# A helical minibinder against the large T antigen helicase domain

## The starting design and its pose

The starting design is a 63-residue minibinder with two helices, directed at the SF3 helicase domain of large T antigen from B-lymphotropic polyomavirus. Every structure described here, and every gain, loss or lack of change in binding, is a computed estimate and has not been measured.

Target sequence: NSWDVFQNILQLITTSQPKKRNVLIKGPINSGKTTLASAFMHFFDGKALNINCPADKLSFELGCAIDQFCVLLDDVKGQITLNKHLQPGQGVNNLDNLRDHLDGTIKVNLEKKHVNKRSQIFPPVIMTMNEYLLPPTIGVRFALHLHLKPKAYLKQSLEKS

Starting binder: NRRARHRRIEKNAQELLPEIDPAAAKLMEALEGSDDPEEAEREYERFFDQIIRDLLKRPRRRR

The predicted pose of the binder on its target:
Amino acid sequence: NSWDVFQNILQLITTSQPKKRNVLIKGPINSGKTTLASAFMHFFDGKALNINCPADKLSFELGCAIDQFCVLLDDVKGQITLNKHLQPGQGVNNLDNLRDHLDGTIKVNLEKKHVNKRSQIFPPVIMTMNEYLLPPTIGVRFALHLHLKPKAYLKQSLEKS
Amino acid sequence: NRRARHRRIEKNAQELLPEIDPAAAKLMEALEGSDDPEEAEREYERFFDQIIRDLLKRPRRRR
């Protein structure tokens, strides 16, 4: 039921059940997806991470998730086709290395500069992306898929994985 | 302390949940009563903006 989508986001992030805790927000430019995601990050006092970075910088971005209630993966880059043809360090390609993080079933090692390493369950994730395709192996790790339309249109699409 | 911070965020979410339903019901009533697509679009944008405002007005739990 599309009108409950905001309630569903609040419940998924706060309950944070393994494999049932991540939200994907897709939509074109000017659909409001970043505005919505930022509002949730303000509400959850969460942290935005940039995973469109080279793979050797990814571990430091992930370290910003230490002790966070949830994290935002904003503007994740991809291609019209499946992401396994992307270069290393590009958007959805980095997600292949984060399956354990997204699952929330086992502790992962996180580190920040000048801080001791921490082993913890990765927090729940809100991810925004444009109308790119997402590999099914990654898509199943997002329990709620929200597809926003340009603001000039009414319909929202709700997909469950 | 992280645990207390996270419990306050959870409490804020539980307080916000019942406030969302009236806004959604109001949107559905407006959409059912209108066959004007431009009016329906404006009502959707108003609903979207209201949700954004509700999320933003909750105080941050960090100290």
């Amino acid at each position: 039921n599309s009108w409950d989508v905001f309630q569903n986001i609040l419940q998924l992030i706060t309950t944070s059940q393994p494999k049932k805790r991540n939200v994907l927000i897709k939509g074109p430019i000017n659909s409001g997806k970043t505005t919505l995601a930022s509002a949730f990050m303000h509400f959850f006092d969460g942290k935005a991470l940039n995973i469109n970075c080279p793979a050797d910088k990814l571990s430091f971005e992930l370290g910003c998730a230490i002790d966070q209630f949830c994290v935002l993966l904003d503007d994740v880059k991809g291609q019209i086709t499946l992401n396994k043809h992307l270069q290393p360090g590009q958007g959805v390609n980095n997600l292949d290395n984060l399956r354990d993080h997204l699952d929330g079933t086992i502790k992962v090692n996180l580190e920040k500069k000048h801080v001791n390493k921490r082993s913890q369950i990765f927090p729940p994730v809100i991810m925004t992306m444009n109308e790119y395709l997402l590999p099914p192996t990654i898509g199943v790790r997002f329990a709620l898929h929200l597809h926003l339309k340009p603001k000039a249109y009414l319909k929202q699409s709700l997909e469950k994985s | 302390n992280r645990r207390a911070r996270h419990r306050r965020i959870e409490k804020n979410a539980q307080e916000l949940l019942p406030e969302i339903d009236p806004a959604a019901a109001k949107l559905m009533e407006a959409l059912e009563g209108s066959d004007d697509p431009e009016e329906a679009e404006r009502e959707y944008e108003r609903f979207f903006d209201q949700i954004i405002r509700d999320l933003l007005k909750r105080p941050r739990r960090r100290r």

Binder helix 1 runs from the target's D45, D67 and F69, past F43 and L10, to Q7 and W3. Helix 2 lies against the target's F6 and the helix that carries T35, L36, A39, F40, H42 and F43. Each variant is built on, and compared with, the best design so far, called the incumbent.

## Helix 2 and its target neighbours

The first variant changes L to H at position 55, where the binder's leucine rests against target A39, F40 and F43. With this mutation, the target is predicted to find the binder a looser partner. No reliable pose emerges. A polar imidazole probably suits this hydrocarbon surface poorly.

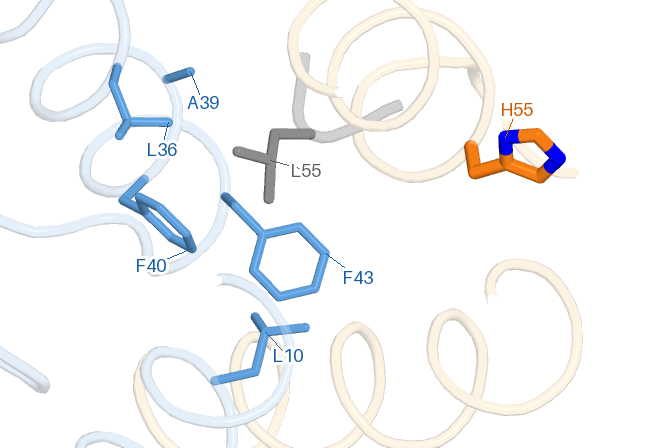
L to H at position 55, overlaid on the earlier pose near target A39, F40 and F43, with the old side chain gray, the new one orange and target residues blue. Here and below, any dashes link polar atoms that lie close in one sampled model; the description keeps to bonds found in a majority of the models.

Next comes I to S at position 52, whose isoleucine covers target T35, L36 and A39. This variant is expected to bind less tightly than the incumbent. Its placement is uncertain, plausibly because serine offers a hydroxyl and little nonpolar surface to a largely greasy patch.

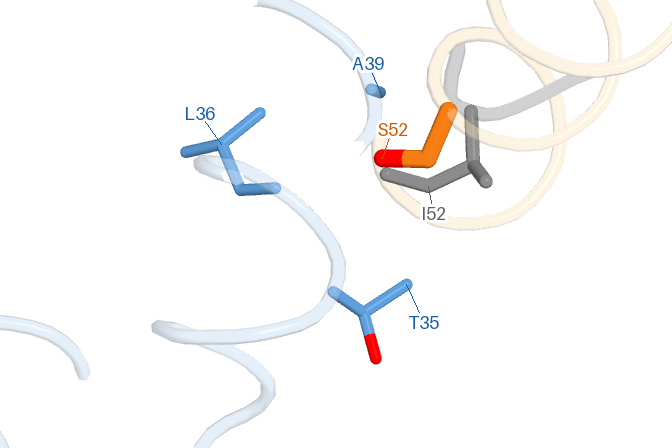
I to S at position 52, with target T35, L36 and A39.

The mutation E to Q at position 41 alters a residue that only grazes target K151 and A152. In the model, it appears to leave the binder better at binding, and it is carried forward. The glutamine brushes target P150, K151 and Y153. Such faint contacts do not explain the gain.

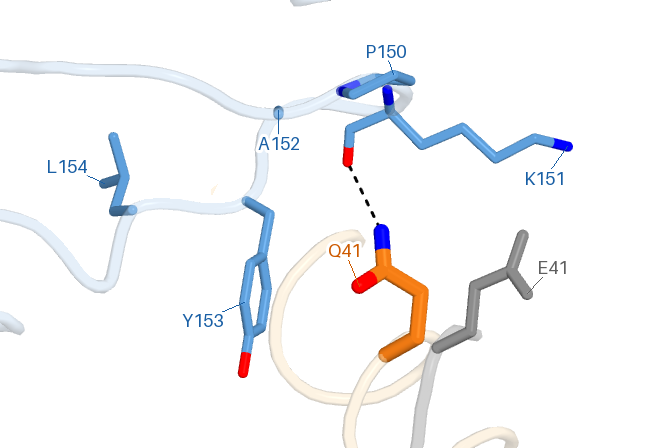
E to Q at position 41, with target P150, K151, A152 and Y153.

## Around the target's first helix

One variant combines I to A at position 20, D to S at position 21 and A to E at position 25. Binder I20 leans on target Q7 and L10, D21 hydrogen-bonds to Q7, and A25 has no lasting contact. The model suggests that affinity ends up far lower than before. No dependable pose remains. Shortening both side chains that meet Q7 may be responsible, but the mutations cannot be separated.

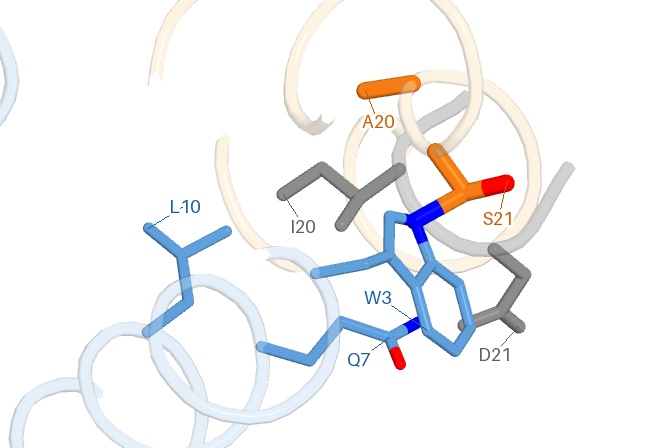
I to A at position 20 and D to S at position 21, with target W3, Q7 and L10.

Another changes I to V at position 51, where the isoleucine touches target F6. The target is predicted to find this version a looser partner. The complex is not confidently placed; valine, a carbon shorter, may reach the aromatic ring less well.

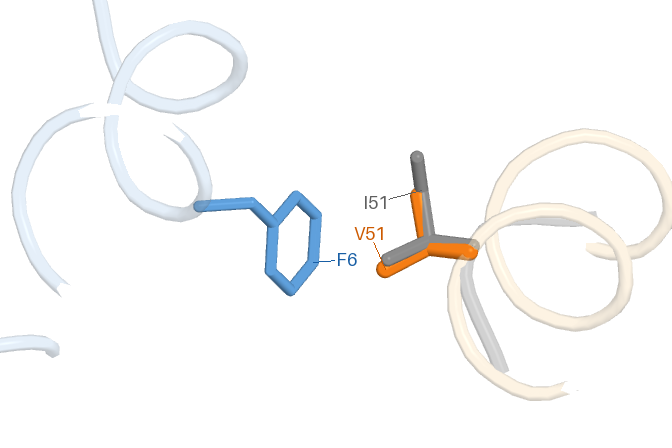
I to V at position 51, with target F6.

## The binder's loops

The mutation S to T at position 34 falls between the helices, on a serine with no consistent target contact. According to the model, the variant should bind less tightly than the incumbent. It has no settled pose, and the contacts offer no explanation.

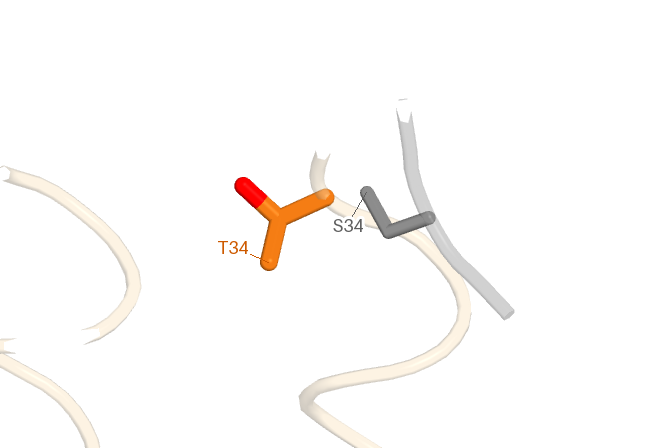
S to T at position 34, overlaid on the earlier pose, with no target residue near enough to draw.

Toward the binder's tail, L to G at position 55 accompanies R to N at position 58 and R to W at position 60. L55 sits on target A39, F40 and F43, R58 lies against F43, and R60 skims H42. In the model, the combination appears to leave the binder much worse at binding. No trustworthy pose results. Glycine removes the leucine's packing and tends to destabilize helices, a likely contribution, although the loop mutations may share the cost.

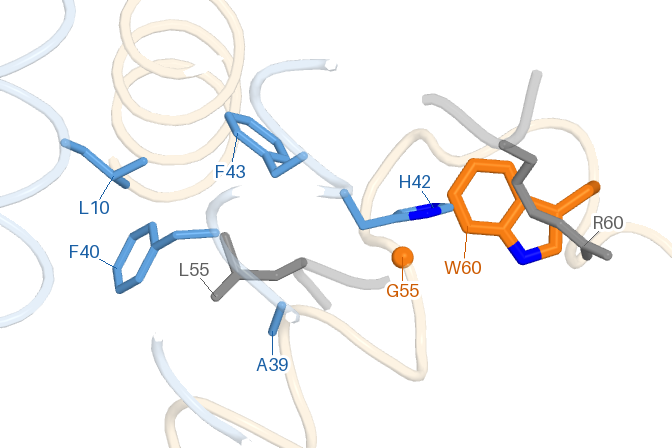
L to G at position 55 and R to W at position 60, overlaid on the earlier pose near target A39, F40, H42 and F43.

## Both helices and the edges of the site

The next variant joins H to F at position 6, M to E at position 28 and F to Y at position 48. Binder H6 hydrogen-bonds to the backbone of target D67 and touches F69, M28 rests on W3, and F48 contacts G32 and L36. The model puts affinity higher than before, and all these mutations enter the incumbent.

The binder's new F6 lies against target Q68 and F69. E28 stays on W3 and adds a hydrogen bond to N1, while Y48 stays on L36 and hydrogen-bonds to the G32 backbone. Adding polar bonds while keeping the packing could account for the gain, though no single mutation can be credited.

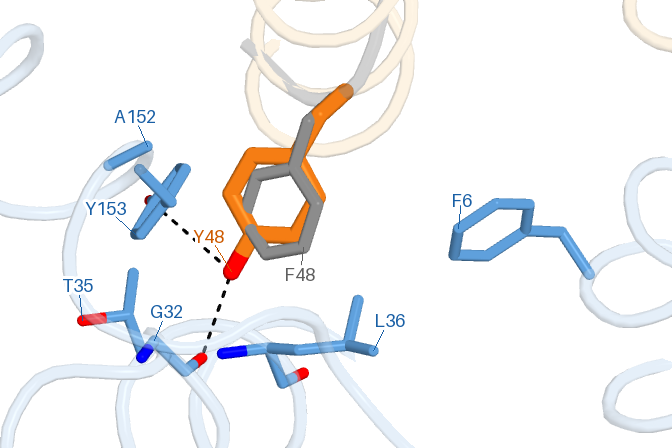
F to Y at position 48, with target G32, T35 and L36.

The mutation E to G at position 45 removes a side chain that now lies against target Y153. The target is predicted to find this binder a much looser partner. The pose becomes unreliable, perhaps because glycine both surrenders that contact and loosens helix 2.

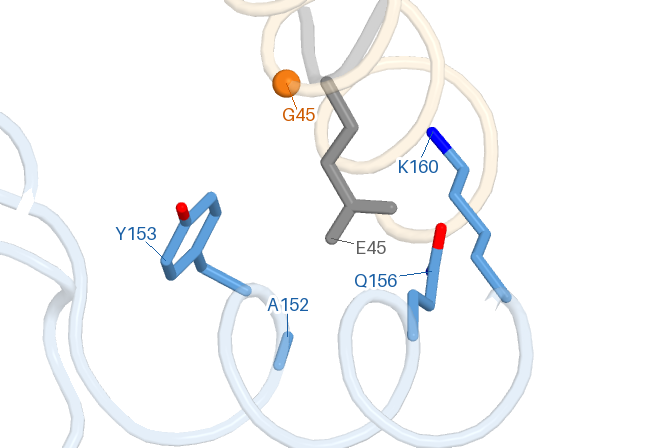
E to G at position 45, overlaid on the earlier pose near target A152, Y153 and Q156.

A further variant pairs F to S at position 6 with I to V at position 52. The phenylalanine contacts target Q68 and F69, and the isoleucine contacts T35, L36 and A39. This variant is expected to bind more tightly than the incumbent, and replaces it.

The pose shifts. Binder S6 meets target T14 and hydrogen-bonds to its backbone, while V52 keeps T35 and L36. Binder R2 and R5 give up their salt bridges to target D67 and D45, respectively, and R2 instead rests on F69 and bonds to the backbones of I13 and F69. The small serine may permit this seating, and valine retains nonpolar packing that serine at 52 could not supply. This pair alone does not show which mutation matters.

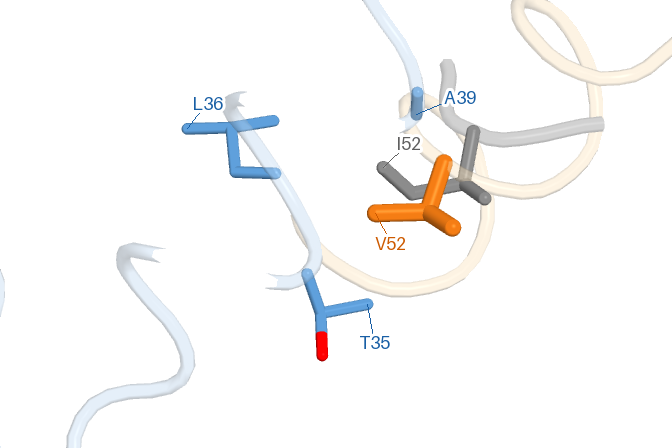
I to V at position 52, with target T35, L36 and A39.

Then comes L to F at position 56, where the leucine lies on target A39 and H42. In the model, this appears to leave the binder much worse at binding. The ring keeps both contacts and adds target S38. Elsewhere, binder Y44 gains packing and a backbone hydrogen bond at target K149, while A24 loses W3. The bulkier ring may tilt the binder, but the contacts do not clearly explain so large a drop.

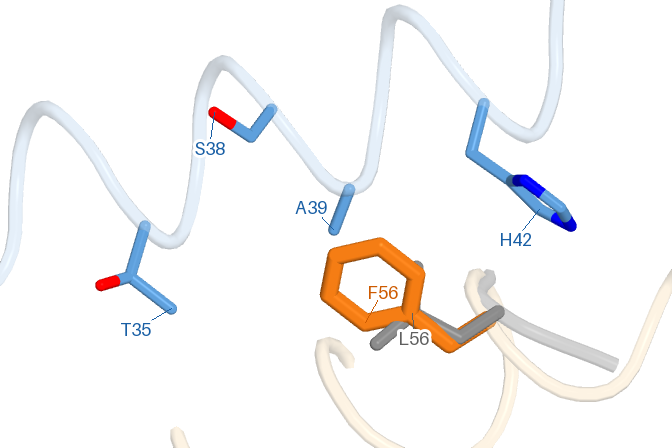
L to F at position 56, with target S38, A39 and H42.

## Helix 1 near target T14 and F69

The mutation E to R at position 10 replaces a glutamate that only brushes target T14. The model suggests that affinity is lower than before. The arginine bonds to the T14 backbone and lies against F69, but the pose moves: binder R2 leaves target I13 and F69 and resumes its salt bridge with D67. The new contacts seem not to repay that displacement.

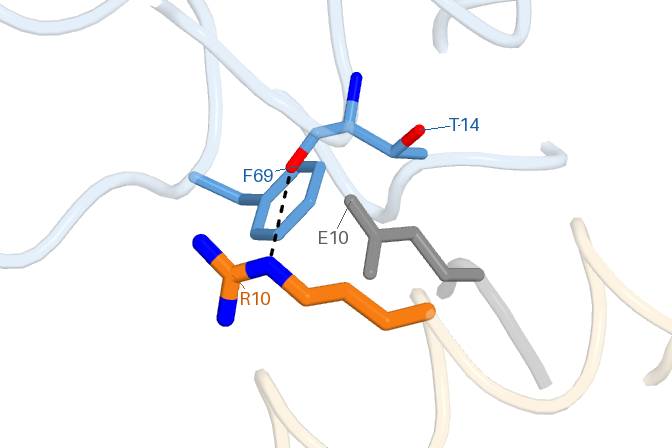
E to R at position 10, with target T14 and F69 and the old binder overlaid on the new pose.

Another variant combines R to P at position 2, E to R at position 10 and I to V at position 20. Binder R2 bonds to the backbones of target I13 and F69 and touches F69 and P124; E10 grazes T14, and I20 now rests on target F6. The target is predicted to find this a far looser partner.

The proline touches D67, R10 again engages T14 and F69, and V20 keeps target F6. Binder R5 regains its D45 salt bridge, but S6 loses its bond to T14. Proline cannot donate the arginine's hydrogen bonds, which may compound the cost of R10, though its share is not isolated.

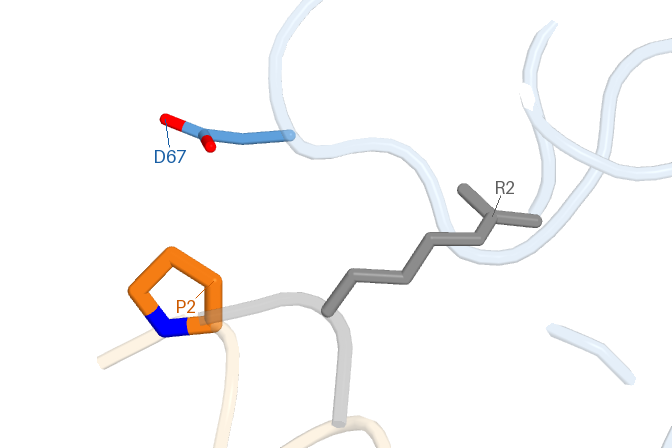
R to P at position 2, with target D67 and the old binder overlaid on the new pose.

The reversal S to F at position 6 replaces the serine bonded to the target's T14 backbone. According to the model, this variant should bind less tightly than the incumbent. The ring settles against target D67, Q68 and F69, the pose shifts, and binder R2 again trades its backbone bonds for D67. Serine is therefore favored in its own right here, probably for the seating it allows. The phenylalanine may simply have been a passenger in the earlier combined gain.

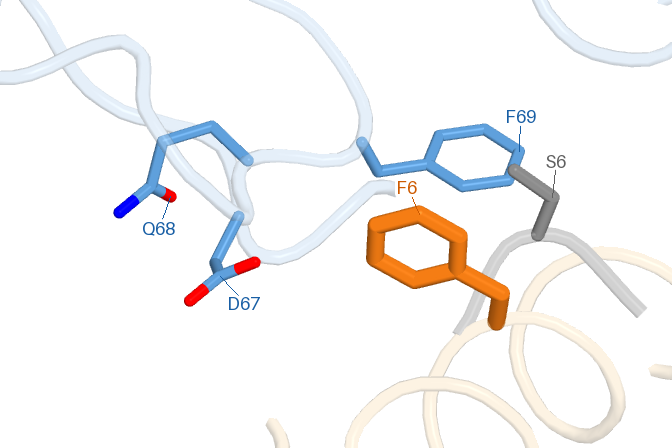
S to F at position 6, with target D67, Q68 and F69 and the old binder overlaid on the new pose.

## The nonpolar face of helix 2

One variant couples F to Y at position 47 with I to V at position 51. Binder F47 rests on target S2 and W3, while I51 now only skims target F6 and L36. In the model, the pair appears to leave the binder much worse at binding. No reliable pose is found. The valine was already unfavorable in an earlier background, and the tyrosine hydroxyl may add a cost if buried without a partner.

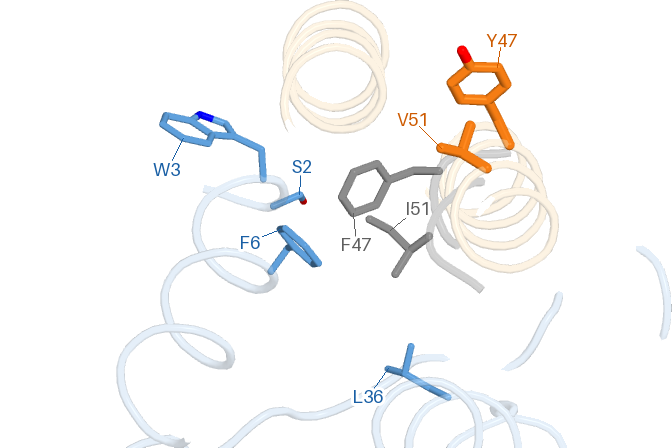
F to Y at position 47 and I to V at position 51, overlaid on the earlier pose near target S2, W3, F6 and L36.

Another combines Y to Q at position 44, L to T at position 55 and K to E at position 57. Binder Y44 lightly touches target L148 and K149, L55 nestles among target F6, A39, F40 and F43, and K57 makes no persistent contact. The model suggests that affinity is far lower than before. The pose is again uncertain. A short, polar threonine is a plausible cause, consistent with the other replacements of L55, but the accompanying mutations may contribute.

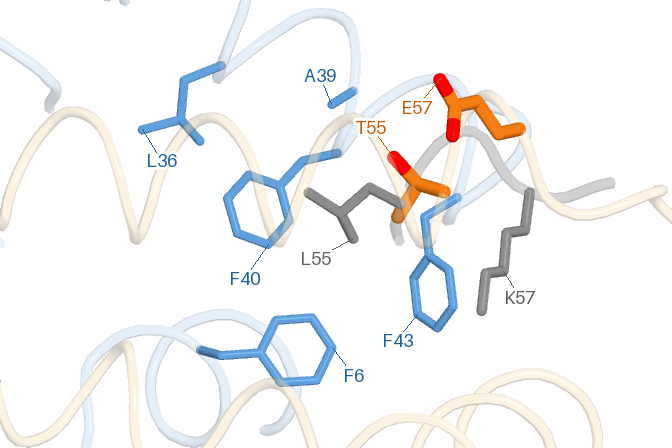
L to T at position 55 and K to E at position 57, with target F6, A39, F40 and F43.

## What the target asks of a binder

The best design overall carries H to S at position 6, M to E at position 28, E to Q at position 41, F to Y at position 48 and I to V at position 52. It is predicted to bind far better than the starting design, with a confidently modelled interface.

Final binder: NRRARSRRIEKNAQELLPEIDPAAAKLEEALEGSDDPEEAQREYERFYDQIVRDLLKRPRRRR

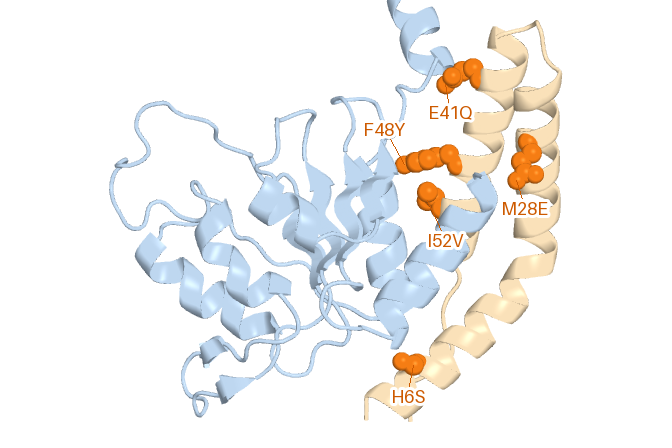
The final complex, with the target pale blue, the binder pale orange and side chains that differ from the start shown as orange spheres.

The predictions favor a nonpolar centre. Binder L55 sits among target F6, A39, F40 and F43, flanked by an aliphatic residue at 52 and a leucine at 56. Isoleucine is preferred to valine at 51, and F47 covers target S2 and W3. From helix 1, I9, A13 and L16 meet target F43, and I20 meets target F6.

At the edges, they favor polar side chains that reach the target's backbone: a small serine at 6 for T14, and arginine at 2 for I13 and F69. Binder Y48 and E28 add hydrogen bonds to target G32 and N1, though neither is tested alone. Glutamine is preferred to glutamate at 41, for reasons that remain unclear.

The predictions argue against polar residues at 52 or 55, glycine in helix 2, phenylalanine at 56 or in place of S6, and arginine at 10. A new contact is not sufficient in itself, since it can come at the expense of the way the rest of the binder sits.